Nanobody substitutions against transcription elongation factor GreAB

The target was transcription elongation factor GreAB from an unclassified Flavobacterium.

Target sequence: MKPIVKQTDYSIITNIIQSLPYYKKTKEVELMLEELKKAYIIPDDDIKADIIQMYSRFEVEDVDSKKTFTLSITPPEMADFKEKKISIFSPLAVGLFGYGKGMTVEWMLPGGFKKLYIKSVFLQQAVK

Starting nanobody, numbered sequentially: QVQLQESGGGLVQAGGSLRLSCAASERTIRIYNMGWFRQGPGKEREFAAAISSSGDSTYYADSVKGRFTISRDNDKNTVYLQMNSLKPDDTAVYYCAAVRGFVVDPDGRVSSSNYWGQGTQVTVSS

Here is the predicted structure of the unmutated complex.
């Protein structure tokens, strides 16, 4: 199964990565590139809101601990720990991006190998 | 694009030891968690051991804990599986993997997006 990524998100993420100096291309940045290479890239109008995208708000459950989190994915410069906004290049975002409601994603996080169940997803637009 | 090359398999008596090697690119070793999986005769492929891309964390299946050690050598871009106290039940084809993990869709179907080597045979005689 491949992640599903809309064209504009693909373009935004790859443009951000291309603008980074080499010393800022972390493991997570490189892993995001690899995920995008295998992703199914679709027109923006074809992607469903229940797929985790840029600016999605989503609820995820750690299957083993049963603990749940509600988070939003943002570009790096809009990340805000207090507001539960995680960077697209955070370890958690790299694992979940392009997957959606009802899926369980197994991913290696700093705390170890985790199984994460995606309970809900809404698309939120950036507030300007 | 990800190419993994295992070596070091062979025939060994029960109680013996083998060390498997997995060669990969510098980039693969740097960004992926690496693992060893095995497939015994008539069985499905199962997890054996994994090491984080940082090298700080290792993980083992219960069946191999205490007997197998996964390690990495960044200068040689190689991941090792040291297998001690081998049992006939350890007989399998051992696969190196660049680990992504599993995705389970809403219908319960499991898929893996790991990158796999060709495998190396380990045979443990009684």
């Amino acid at each position: 199964m491949k992640p599903i990524v809309k064209q504009t998100d693909y373009s935004i993420i790859t443009n951000i990565i291309q603008s980074l100096p080499y010393y800022k291309k972390t493991k997570e940045v490189e892993l995001m590139l690899e995920e995008l290479k295998k992703a199914y890239i679709i027109p923006d109008d074809d992607i469903k809101a229940d797929i985790i995208q840029m600016y999605s708000r989503f609820e995820v459950e750690d299957v083993d601990s049963k603990k749940t989190f509600t988070l939003s994915i943002t570009p790096p410069e809009m990340a805000d720990f207090k507001e539960k906004k995680i960077s697209i290049f955070s370890p958690l975002a790299v694992g979940l991006f392009g997957y959606g409601k009802g899926m369980t994603v197994e991913w290696m996080l700093p705390g170890g190998f985790k199984k994460l169940y995606i309970k809900s997803v809404f698309l939120q637009q950036a507030v300007k | 694009q990800v190419q993994l090359q295992e070596s070091g398999g062979g025939l060994v008596q029960a109680g013996g030891s083998l060390r498997l090697s997995c060669a990969a690119s510098e980039r693969t070793i740097r960004i992926y968690n690496m693992g060893w999986f095995r497939q015994g005769p008539g069985k499905e492929r199962e997890f054996a051991a994994a090491i984080s891309s940082s090298g700080d964390s290792t993980y083992y299946a219960d069946s191999v804990k205490g007997r197998f050690t996964i390690s990495r050598d960044n200068d040689k871009n190689t991941v090792y599986l040291q297998m001690n106290s081998l049992k006939p039940d350890d007989t399998a084809v051992y696969y190196c993997a660049a680990v992504r993990g599993f995705v389970v869709d809403p219908d319960g179907r499991v898929s893996s997006s790991n990158y796999w080597g060709q495998g190396t045979q380990v045979t443990v005689s009684s």

However plausible, all structures and binding effects described here were computed, not measured.

The first candidate combined Arg27Tyr, Tyr59Gly and Tyr115Glu, and ranked lower than the starting design. Arg27 had formed salt bridges with target Glu30 and Glu34, Tyr59 had rested against target Met108 and Gly112, and Tyr115 had grazed the surface. The variant could not be placed reliably, though removing the Tyr59 ring plausibly cost useful packing.

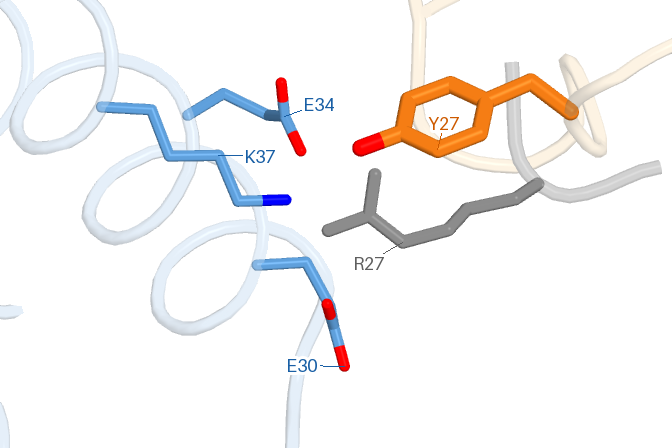
Arg27Tyr overlaid on the earlier pose, with the old side chain gray, the new one orange, and target Glu30, Glu34 and Lys37 blue. Each close-up shows one of several predicted models, with close polar atoms joined by dashes; some don't hold up in repeat predictions, and the text doesn't count them.

Phe102Arg with Pro106Asn was predicted to be probably damaging. Phe102 had paired its backbone with that of target Glu106, while Pro106 had lain against target Gly102 and Met103. No dependable complex emerged, and the starting design remained the current lead.

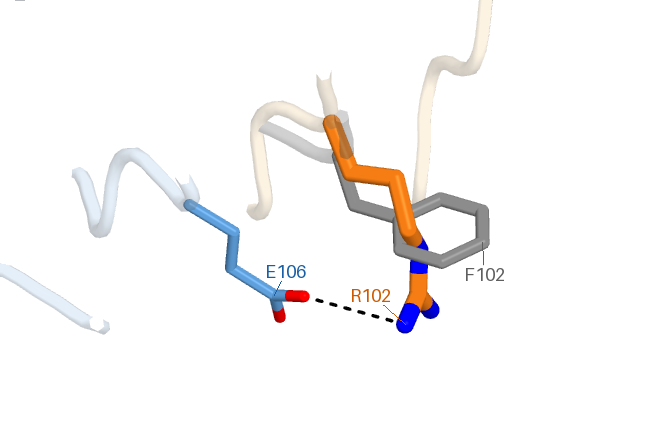
Phe102Arg beside target Glu106.

Val99Ile, Phe102Thr and Ser113Asn together were strongly favored by the calculation and became the current lead. Ile99 kept valine's contact with target Phe113, which binder Phe47 now also met, and Thr102 preserved the backbone pairing. Where Ser113 had only brushed target Lys38, Asn113 hydrogen-bonded to target Tyr99 and the backbone of target Met1. The longer amide may have supplied an anchor, although its contribution was not isolated.

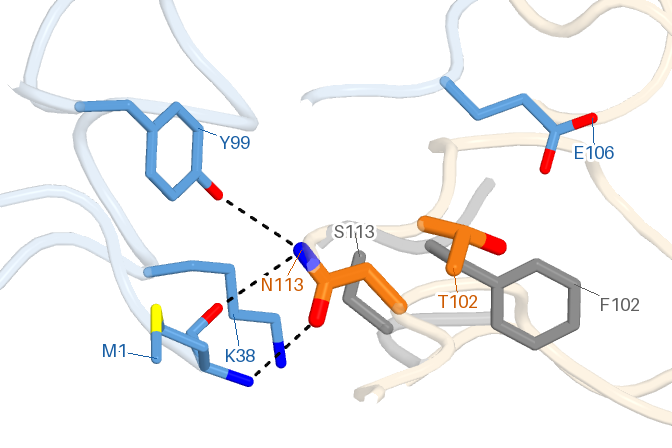
Phe102Thr and Ser113Asn with target Met1, Lys38, Tyr99 and Glu106.

A candidate carrying Arg27Glu and Asn113Gln was predicted to bind much more weakly than the current lead. Binder position 27 exchanged its salt bridges for a like charge near target Glu34. Gln113 still bonded to target Met1 but no longer to target Tyr99, suggesting that the extra methylene misplaced the amide.

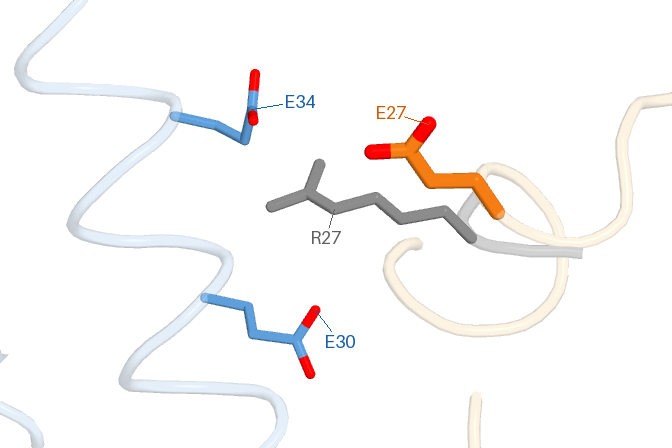
Arg27Glu near target Glu30 and Glu34.

The calculation disfavored Arg30Asp with Thr102Lys. Lys102 gained a salt bridge to target Glu106, but Asp30 lost the one arginine had made with target Glu30, and binder Arg27 parted from target Glu34. Losses along this acidic helix face apparently outweighed the new ion pair.

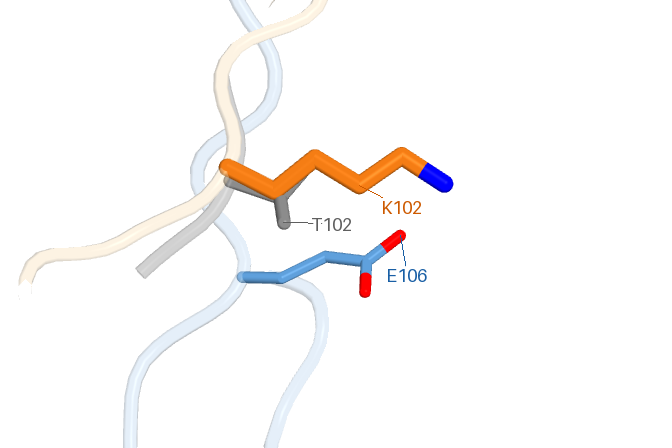
Thr102Lys beside target Glu106.

Asn33Leu, Tyr59Trp and Asn113Gly ranked far lower as a group. Asn33 and Tyr59 had both touched target Met108, and Asn113 had bonded to target Met1 and Tyr99. With no trustworthy model of the variant, crowding by tryptophan and loss of the amides were only possible explanations.

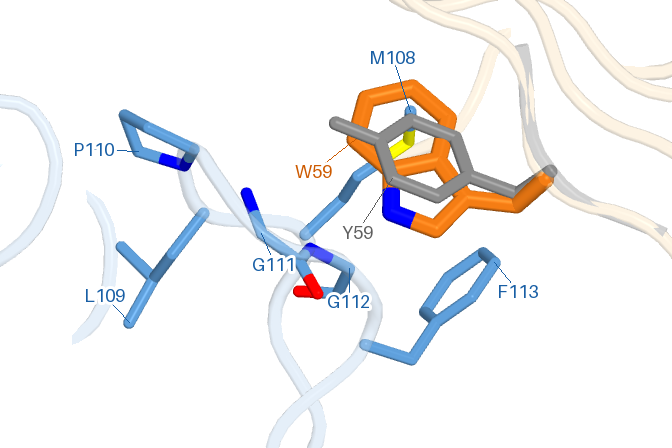
Tyr59Trp overlaid on the earlier pose, alongside target Met108 through Phe113.

Arg27Phe with Ile99Leu was predicted to be advantageous, and both substitutions were carried forward. Phe27 made no lasting target contact, giving up arginine's salt bridges but also its proximity to the positive target Lys37. Leu99 only skimmed target Trp107, Met108 and Phe113. These contacts did not readily explain the gain, though elsewhere binder Arg100, Thr102 and Ser111 added interactions with target Lys38, Glu106 and Met1, respectively.

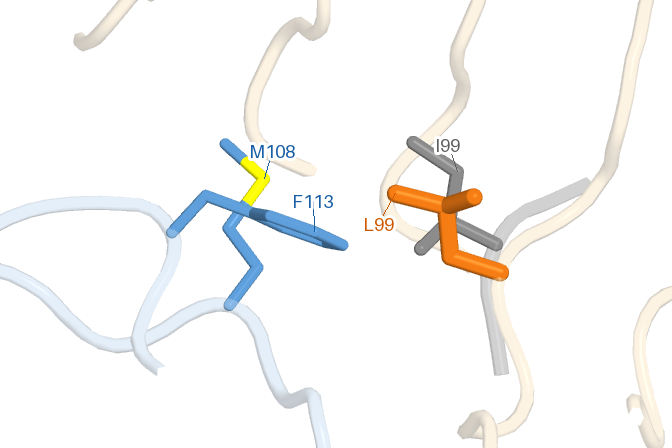
Ile99Leu with target Met108 and Phe113.

Pairing Arg30Ser with Tyr32Phe was predicted to be highly damaging. Ser30 lost the salt bridge to target Glu30, whereas Phe32 stayed against target Leu31 as tyrosine had. The missing charge seemed the likelier cause, but a role for the tyrosine hydroxyl could not be excluded.

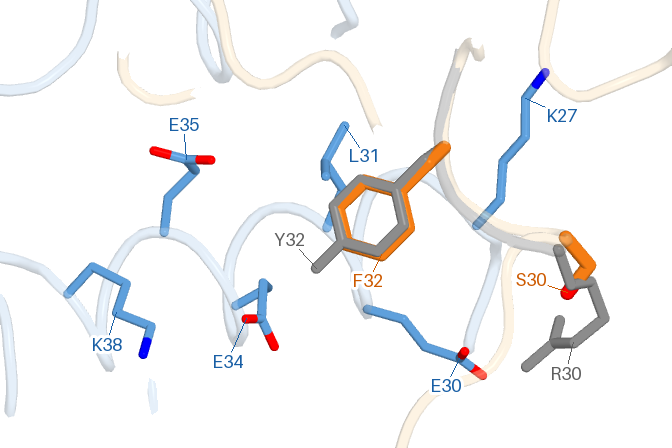
Arg30Ser and Tyr32Phe with target residues including Glu30, Leu31 and Glu34.

The next candidate, with Tyr59Asn, Arg100Lys and Ser111Asn, ranked far lower. Asn59 traded hydrogen bonds to the backbone of target Pro110 and Gly112 for one to target Phe113, and lost touch with target Gly111. Lys100 kept the salt bridge to target Glu35, but packing against target Lys38 gave way to a close approach of like charges. Asn111 lacked serine's hydrogen bond to target Met1. Any of these changes could have contributed.

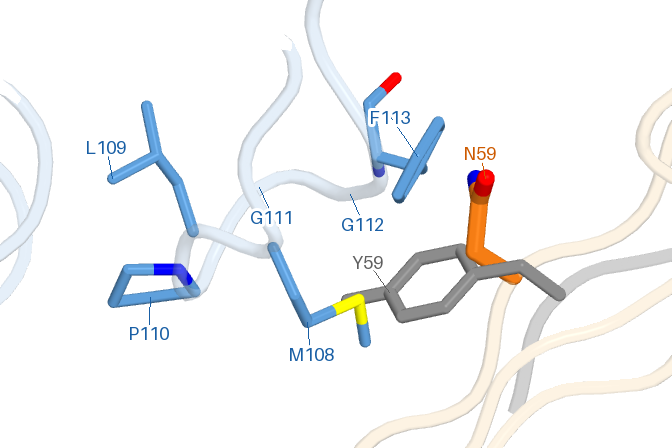
Tyr59Asn alongside target Met108 through Phe113.

With Leu99Ile and Asp105Asn, the nanobody was predicted to bind more tightly, and this candidate became the current lead. Ile99 settled against target Trp107, Met108 and Phe113, which leucine had scarcely reached, and binder Phe37 also met target Phe113. Binder position 105 remained peripheral. The beta-branched isoleucine seemed to fit this hydrophobic patch better, though removing the aspartate's charge may also have helped.

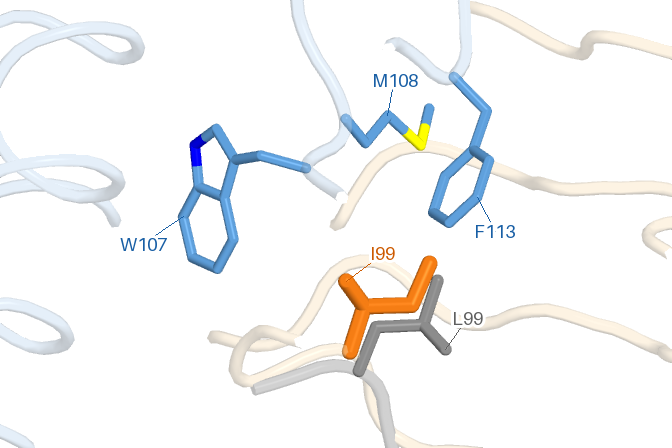
Leu99Ile with target Trp107, Met108 and Phe113.

Arg30Ser, Ile51Ser and Pro106Leu were strongly disfavored by the calculation. Arg30 had paired with target Glu30, Ile51 had lightly touched target Met108, and Pro106 had sat against target Gly102. The new contacts could not be established, but the result matched the earlier setbacks when Arg30 was replaced.

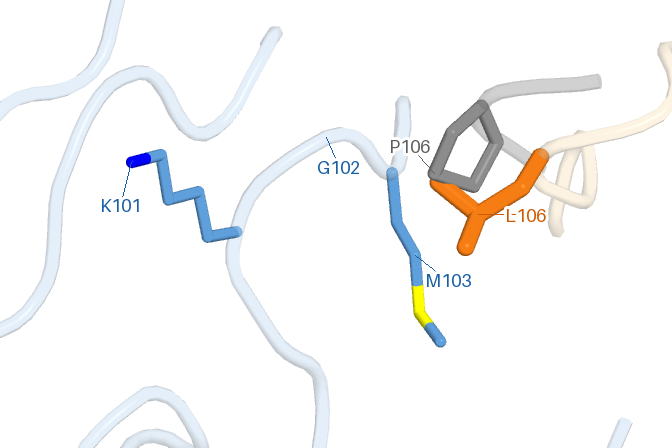
Pro106Leu near target Lys101, Gly102 and Met103.

Combining Ile31Arg, Ser57Tyr and Thr102Tyr gave a candidate predicted to bind far more weakly. Ile31 had nestled among target Glu30, Leu31 and Glu34, Ser57 had grazed target Met108, and Thr102 had lain along target Glu106. Every replacement was larger, so crowding was conceivable, but there was no reliable structure to show it.

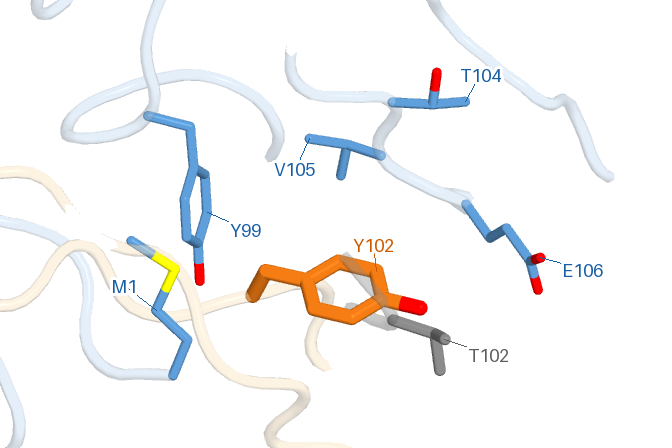
Thr102Tyr overlaid on the earlier pose, with target Met1, Tyr99 and Thr104 through Glu106.

Ile99Leu with Val103Pro ranked much lower. Ile99 had engaged the hydrophobic patch, and Val103 had contacted target Tyr99 and Met103. The variant's placement was uncertain, but proline may have distorted the stretch between binder residues 102 and 104, whose backbones had paired with the target strand.

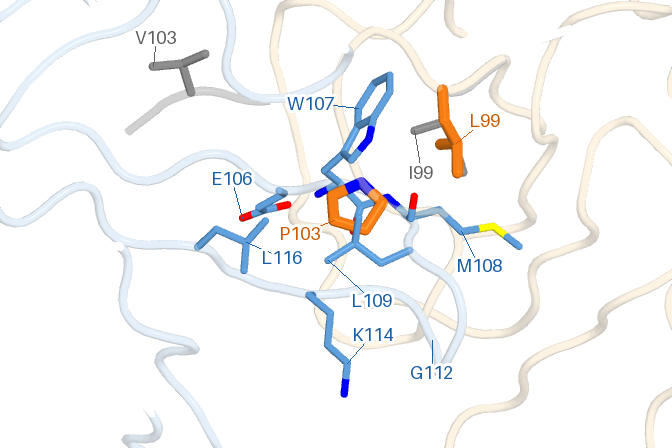
Ile99Leu and Val103Pro overlaid on the earlier pose, with target residues including Glu106, Trp107 and Met108.

Ser57Arg plus Thr102Ser was predicted to be very damaging. Binder position 57 shifted its glancing contact from target Met108 to target Pro110, and Ser102 kept threonine's interactions with target Glu106. The contacts did not account for so large a drop.

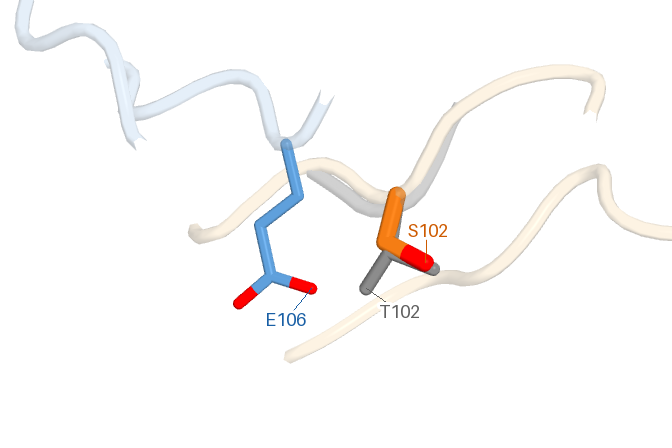
Thr102Ser beside target Glu106.

The calculation strongly disfavored Tyr59Phe with Arg100Phe. Tyr59 had covered target Met108, Gly111 and Gly112, while Arg100 had formed a salt bridge with target Glu35. No credible arrangement was found for the variant. Phenylalanine cannot make that ion pair, a plausible cost, although the Tyr59 hydroxyl was removed too.

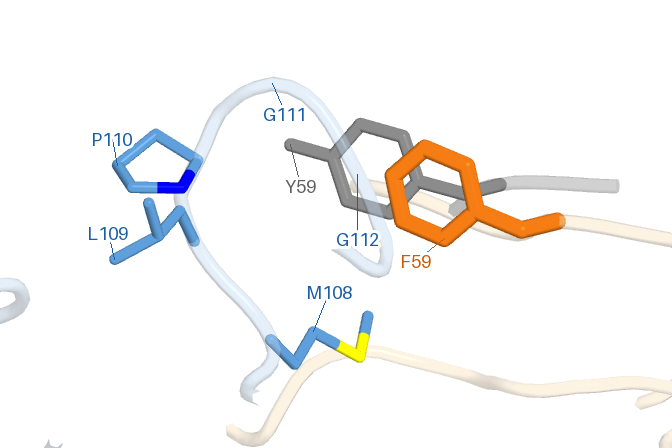
Tyr59Phe alongside target Met108 through Gly112.

A candidate with Ile31Leu and Tyr32His ranked far lower than the current lead. Both original side chains had leaned on the target helix around Leu31. Altered branching and a smaller, more polar ring may have spoiled that fit, but the modelled complex was too uncertain to tell.

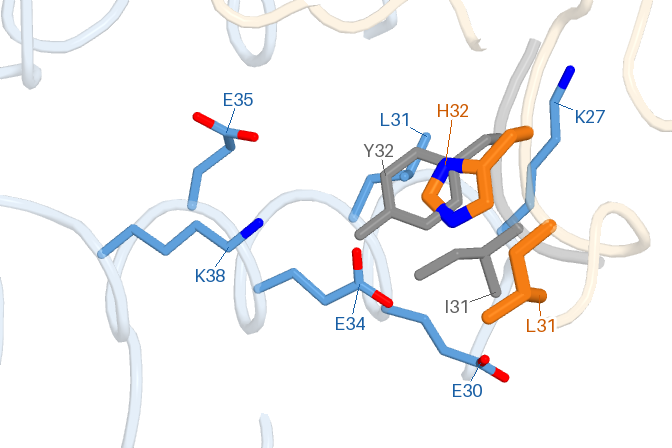
Ile31Leu and Tyr32His with target residues including Glu30, Leu31 and Glu34.

The best design overall carried Arg27Phe, Val99Ile, Phe102Thr, Asp105Asn and Ser113Asn. It ranked far higher than the starting nanobody, and its interface was predicted with confidence.

Final sequence: QVQLQESGGGLVQAGGSLRLSCAASEFTIRIYNMGWFRQGPGKEREFAAAISSSGDSTYYADSVKGRFTISRDNDKNTVYLQMNSLKPDDTAVYYCAAIRGTVVNPDGRVSSNNYWGQGTQVTVSS

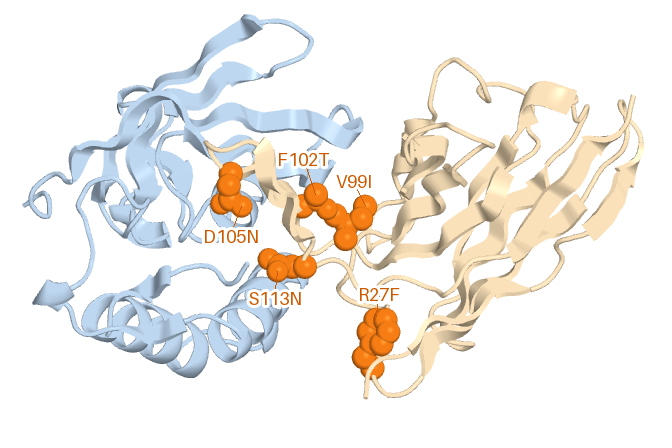
The final complex, with the target pale blue, the binder pale orange and side chains differing from the start as orange spheres.

Taken together, the predictions favored hydrophobic coverage of target Trp107, Met108 and Phe113, using isoleucine at binder position 99 supported by the rings of Phe37, Phe47 and Tyr59. Along the target helix, they favored binder Arg30 and Arg100 opposite target Glu30 and Glu35, with binder Ile31 and Tyr32 covering target Leu31. The salt bridges from binder position 27 were dispensable.

The preferred designs also paired the backbones of binder Thr102 and Val104 with target Glu106 and Thr104, with the nonpolar binder Val103 and Pro106 alongside. Asparagine at binder position 113 reached both target Met1 and Tyr99.

The predictions argued against replacing binder Arg30, Ile31, Tyr32, Tyr59 or Arg100, placing an acid near target Glu34, lengthening or removing the Asn113 side chain, and putting proline at binder position 103. Because substitutions were always made in groups, each single-position preference remained an inference.